Side-chain replacements in a nanobody modelled against a plant glycosyl transferase family 28 domain

Target, a glycosyl transferase family 28 C-terminal domain-containing protein from Embryophyta (possibly a single domain of it): MEDGENDGKRLVFVTVGTTSFDALVKAVVSENVKEELHKRGYTHLLIQMGRGIYSPPKCDGADGSLAVDYFTFSSSIADYIRSASLVISHAGSGSIFETLKLGKPLIVVVNEDLMDNHQCELAEELEERKHLYCARPHTLHQTLTKMELESLVRYTPGDGTPVARIIDRFLGFPDD

Starting nanobody (VHH): EVQLVESGGGLVQAGGSLRLSCVASGITISSRAMAWYRQPPGNERDWVATIFSSYTMYADSVKGRFTVSRDNAKNTLYLQMNSLEPEDTATYYCWDVSNEIWGQGTLVTVSS

Co-folded model of the target and the binder:
Amino acid sequence: MEDGENDGKRLVFVTVGTTSFDALVKAVVSENVKEELHKRGYTHLLIQMGRGIYSPPKCDGADGSLAVDYFTFSSSIADYIRSASLVISHAGSGSIFETLKLGKPLIVVVNEDLMDNHQCELAEELEERKHLYCARPHTLHQTLTKMELESLVRYTPGDGTPVARIIDRFLGFPDD
Amino acid sequence: EVQLVESGGGLVQAGGSLRLSCVASGITISSRAMAWYRQPPGNERDWVATIFSSYTMYADSVKGRFTVSRDNAKNTLYLQMNSLEPEDTATYYCWDVSNEIWGQGTLVTVSS
């Protein structure tokens, strides 16, 4: 039996882990991104802003607009991912693989300020395999308007997969 | 200064029900995400439920048995716990998600 309390409500969970990524936080609360999320039927936007210092405007959604709230750290990140209808994540391998294991639609946003080729390589490889969409803060709106989430390929744990080999190659070890 | 004060814990038989309350001061709970956690004896704190505006989220172990709600006029968060089992025995904590503030906890003991 589906939980009737949330019937018709769809959560977008945004996470930067414990990092600082104000550019992502600013991008997800920009008017054009919020409009696109709302148009696609999302009703709630919950943001883990990590060590960032930008505090997005909160909204309780009482007028039918997108509800928005944020926090810095929680031990229940995996549970928020499990509840989400869409995850927008920094390029942290832990966040990526937890989301893929749970079968949730995923957009990975690369932090241009880090200048870390490995984050780009992982995200681009997984996007090429259609497991997720990859964006930058300034292209997030374009990604949202063009994406077809139903076309993403589900990551299946334990299938001897190219994804596991990508993880090992990128990280240099077998786990997150 | 933000304070969260839990109450309503106690001893209950398996299969029974309890309602926990968390009275908040220094914040308005209707404008933020609020959560319940629990800490079983000798274990770490586990997430139980979060309410964010009209959206509610539950740990798998409590879905269908527990309901999180709030009374905005009383600035009070609730956890209705039904069909309690001995593994629900824990100290239950209220958590202000955005300010990252804990309450003092209220002990729930479920006997078989």

The site comprised the target's N-terminal residues, neighbouring strands bearing Leu11, His44 to Leu46 and Ala67 to Phe71, loops bearing Lys58, Asp60 and Thr72 to Ser76, and a helix bearing Asp79 to Ser83. Residues were numbered sequentially along each chain, without an antibody numbering scheme. All structures and binding outcomes were predicted from models of the complex, and none was measured. Each design was built on and compared with the incumbent, the best design up to that point.

The first design carried S53I in CDR2, where the binder's Ser53 hydrogen-bonded to the backbone of target Asp60. Against the incumbent, it was predicted to lose heavily on binding. The variant could not be placed reliably on the target. Isoleucine lacks a hydroxyl, and its branched bulk may also have crowded the loop.

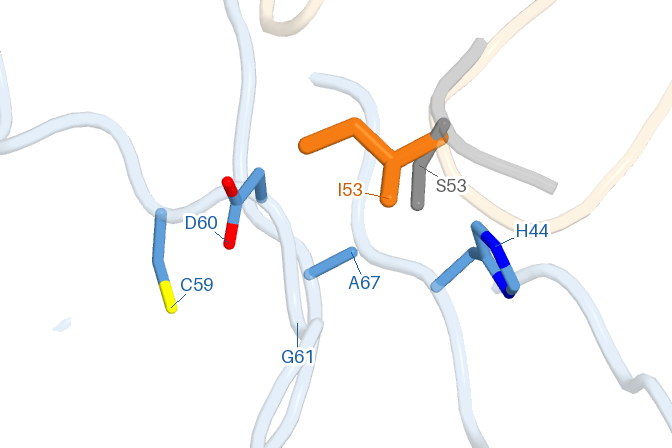
S53I laid onto the earlier design's pose near target Asp60, with the old side chain gray, the new one orange and target residues blue. These views use one predicted model apiece and draw its polar contacts as dashes; the description keeps to bonds found in a majority of the models.

A33K replaced a CDR1 alanine whose backbone hydrogen-bonded to target Asp69. It greatly weakened predicted binding, and no dependable complex emerged. Although lysine could in principle pair with the aspartate, a position lying this close to the target strand probably had no room for it.

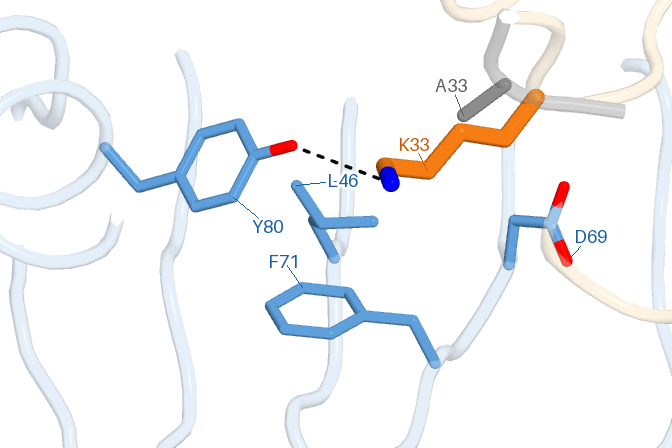
A33K with target Leu46, Asp69, Phe71 and Tyr80.

S98T added a methyl group to a CDR3 serine that hydrogen-bonded to target Lys58. The result was that computed binding held about steady. Thr98 rested against Lys58 and Tyr70 and hydrogen-bonded to Asp69 and the Tyr70 backbone. These contacts may simply have offset the lost bond to Lys58, and serine was kept.

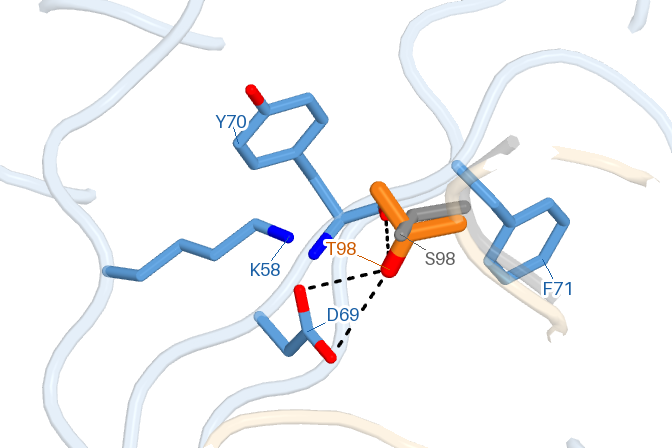
S98T with target Lys58, Asp69 and Tyr70.

Y58F removed the hydroxyl from the binder's Tyr58 in CDR2, which hydrogen-bonded to target Glu5. With this replacement, expected binding stayed essentially where it was. Phe58 only grazed Glu5, suggesting that the hydrogen bond had contributed little. The incumbent was retained.

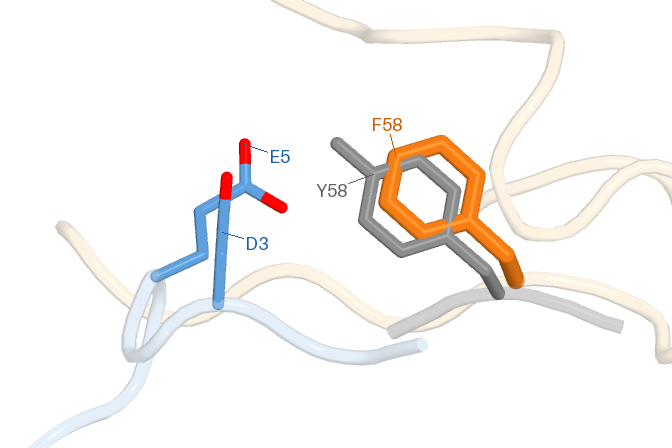
Y58F with target Asp3 and Glu5.

S98K returned to the CDR3 serine bonded to target Lys58. Relative to the incumbent, this design was predicted to lose on binding. Lys98 lay against Tyr70 but brought its positive charge close to Lys58. Repulsion was the likely cause, consistent with the tolerance of neutral threonine here.

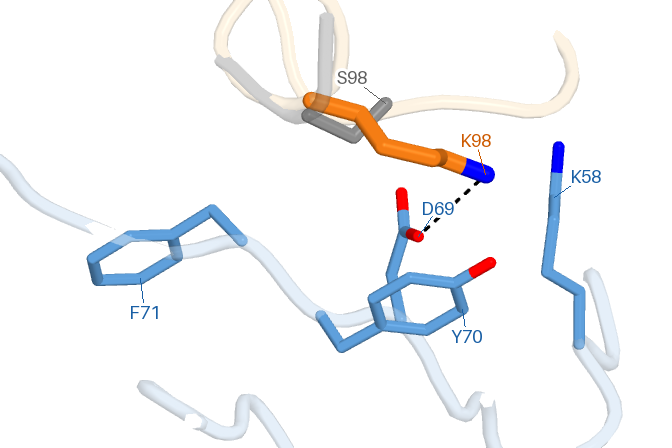
S98K with target Lys58 and Tyr70.

Y55H altered a CDR2 tyrosine that nestled against target Asn6, Lys9, Leu11 and His44 and hydrogen-bonded to the Ser83 backbone. It sharply weakened modelled binding and left the position of the nanobody uncertain. The smaller, more polar imidazole presumably could neither fill the same space nor reach Ser83.

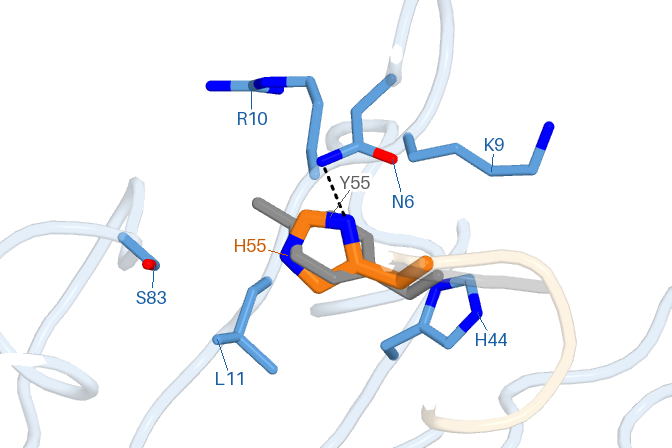
Y55H with target Asn6, Lys9, Leu11, His44 and Ser83.

F52Y added a hydroxyl to the CDR2 phenylalanine that lay across target His44 to Leu46 and Ala67 to Asp69. Here predicted binding deteriorated severely, with no trustworthy arrangement of the two chains. The ring probably fitted so closely against these strands that an extra polar group would clash or be buried without a partner.

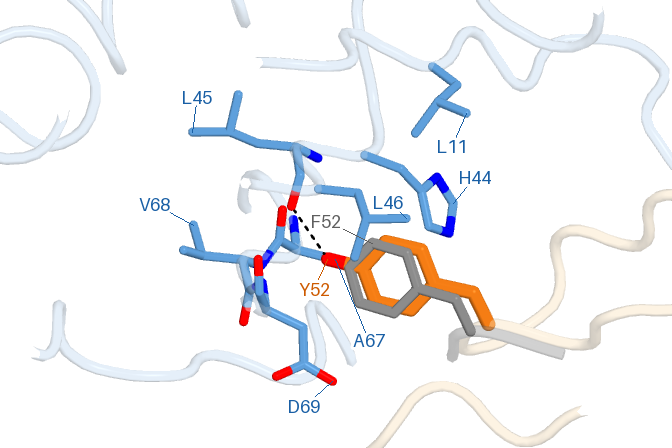
F52Y with target His44 to Leu46 and Ala67 to Asp69.

T50Y enlarged a CDR2 threonine that both touched and hydrogen-bonded to target Tyr80. When it was made, computed binding fell steeply, and the model found no convincing binding mode. Tyrosine retains a hydroxyl but carries it much farther from the backbone, on a ring that was probably too large to sit beside Tyr80.

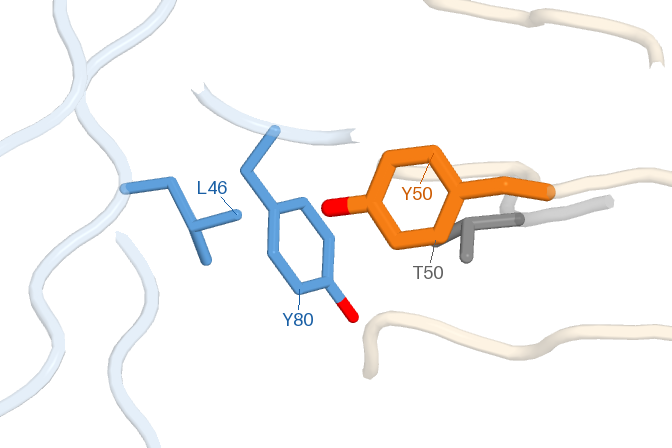
T50Y with target Leu46 and Tyr80.

Y55R again replaced the binder's Tyr55, with its contacts to target Asn6, Lys9, Leu11, His44 and Ser83. Compared with the incumbent, it was predicted to lose by a wide margin, and its placement was unreliable. Arginine has the length but not the aromatic ring, and its charge may have been unwelcome near Lys9.

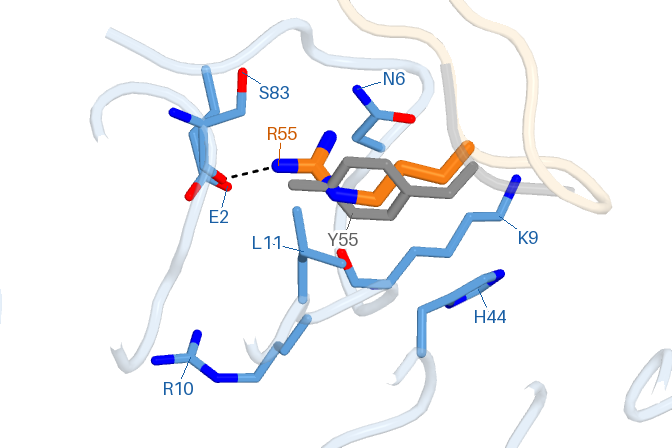
Y55R with target Asn6, Lys9, Arg10, Leu11, His44 and Ser83.

Y55P exchanged the same tyrosine, wedged between target Lys9, Leu11 and His44, for proline. This greatly weakened expected binding and gave no credible complex. Proline offers little reach and may have distorted CDR2. Taken together, the replacements at position 55 suggested a need for the size and shape of tyrosine, and perhaps its hydroxyl.

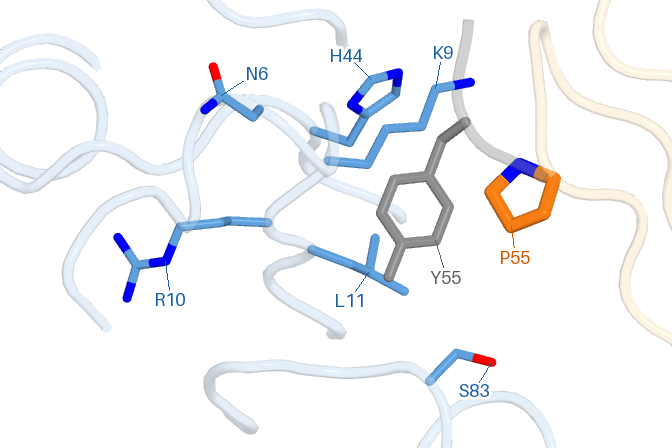
Y55P with target Asn6, Lys9, Leu11, His44 and Ser83.

S54T/T56K changed two CDR2 residues. Ser54 touched target Lys9, bonded to it through the backbone and hydrogen-bonded to His44, while Thr56 hydrogen-bonded to target Glu5 and Asn6. For the pair, predicted binding improved, and the design became the incumbent. Thr54 kept the Lys9 contacts and added a hydrogen bond there, although the bond to His44 was absent in this model. Lys56 lay along Glu5 and formed a salt bridge with it, keeping only the backbone bond to Asn6. The binder's Phe52 also gained contact with target Leu11. Closer packing or the charge pair could have helped, but neither replacement was tested alone.

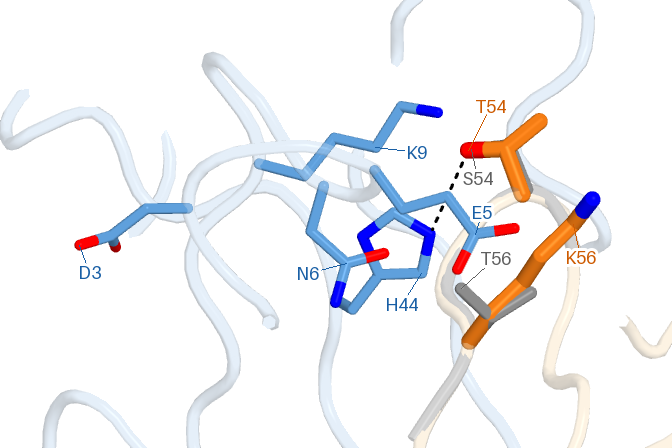
S54T/T56K with target Glu5, Asn6, Lys9 and His44.

E100K reversed the charge of a CDR3 glutamate that hydrogen-bonded to target Thr72 and the Phe73 backbone. With this change, modelled binding went down sharply. Lys100 still touched Thr72 but made neither bond, probably because this loop needed a hydrogen-bond acceptor, a role the lysine side chain cannot fill.

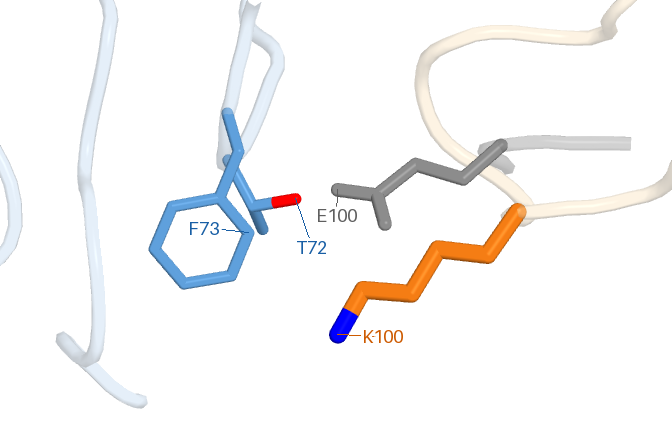
E100K with target Thr72 and Phe73.

K56L replaced the new CDR2 lysine, which lay along target Glu5, formed a salt bridge with it and bonded through its backbone to Asn6. Against the incumbent, it was predicted to win on binding, and it was carried forward. Leu56 kept the contact with Glu5 and the backbone bond. The salt bridge was thus dispensable in the model, and a nonpolar group may have covered the aliphatic part of Glu5 more favourably.

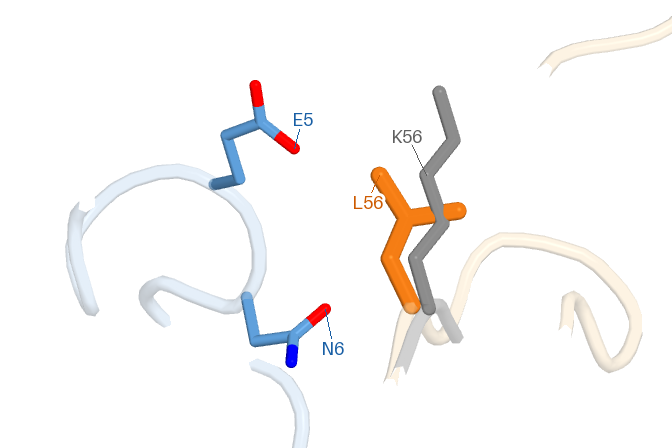
K56L with target Glu5 and Asn6.

L56Q put an amide in place of that leucine, which rested on target Glu5 and made the backbone bond to Asn6. It weakened predicted binding. Gln56 made the same contacts, so these did not explain the difference. Its polarity and flexibility may have been responsible, in line with the advantage of leucine over lysine.

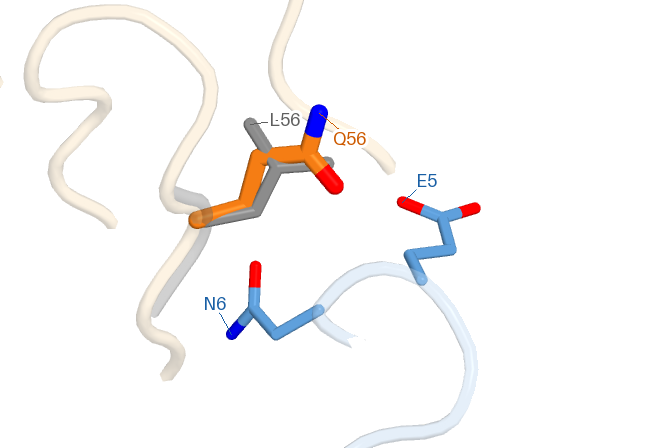
L56Q with target Glu5 and Asn6.

T54Y enlarged the binder's Thr54, which touched target Lys9, bonded to it through the backbone and, in the current incumbent, hydrogen-bonded to His44. The outcome was a marked deterioration in computed binding. Tyr54 kept the Lys9 contacts but not the bond to His44. Elsewhere, binder Tyr37 lost its bond to target Ser76, and binder Phe52 its contact with target Leu11, suggesting that the ring had shifted the nanobody.

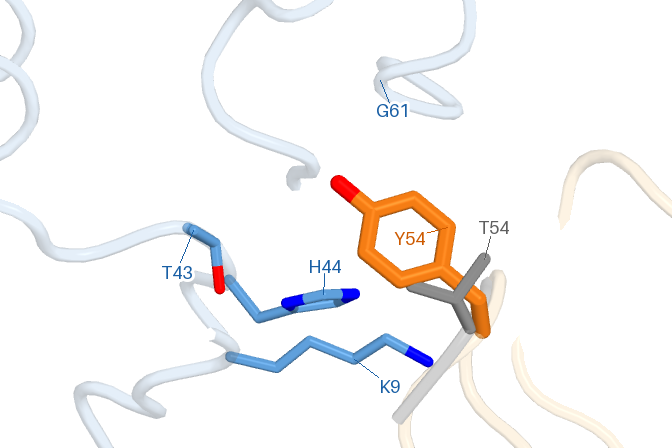
T54Y with target Lys9, Thr43, His44 and Gly61.

R32S shortened a CDR1 arginine whose positive charge lay near target Lys58. With this replacement, predicted binding went up, and the design became the incumbent. Ser32 hydrogen-bonded to Lys58, as did the backbone of binder Ser31, and binder Glu100 gained closer contact with target Thr72. Relief of repulsion probably let CDR1 settle against the lysine.

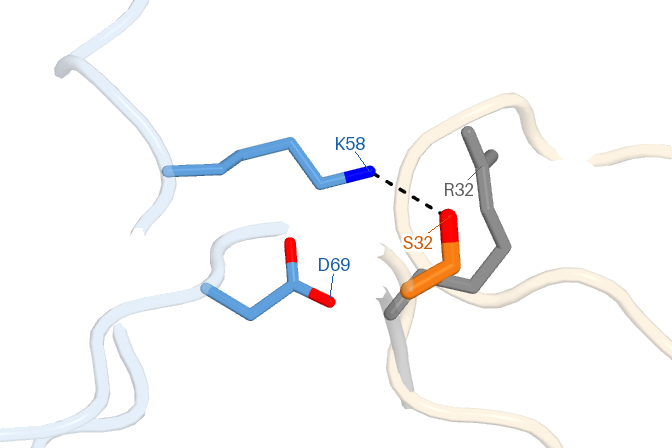
R32S with target Lys58 and Asp69.

The best design overall carried R32S/S54T/T56L relative to the start. It was predicted to bind far better than the starting nanobody, and its interface was modelled with confidence.

Final nanobody: EVQLVESGGGLVQAGGSLRLSCVASGITISSSAMAWYRQPPGNERDWVATIFSTYLMYADSVKGRFTVSRDNAKNTLYLQMNSLEPEDTATYYCWDVSNEIWGQGTLVTVSS

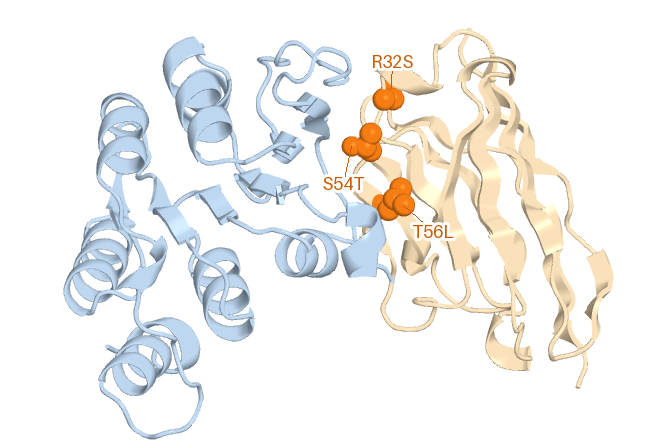
The final complex, with the target pale blue, the binder pale orange and the side chains that differ from the start as orange spheres.

For this target, the predictions favoured an interface centred on CDR2, with the binder's Phe52 lying across the target strands and its Tyr55 among target Asn6, Lys9, Leu11 and His44. Around these rings they favoured small residues: alanine at binder position 33, threonine at 50, serine at 53 and threonine at 54, the last adopted only as part of a pair. Position 56 did best with nonpolar leucine against target Glu5, and position 100 with glutamate accepting hydrogen bonds from the Thr72 loop. Near target Lys58, small neutral hydroxyl residues were preferred, namely serine at 32 and serine or threonine at 98. The hydroxyl of binder Tyr58 appeared optional, while the contacts of binder Tyr37, Trp47, Met57 and Val97 persisted but were not tested. The predictions argued against positive charge near target Lys58 or at binder position 100, against bulk at 33, 50, 53 or 54, against a hydroxyl on the ring at 52, and against giving up the tyrosine at 55.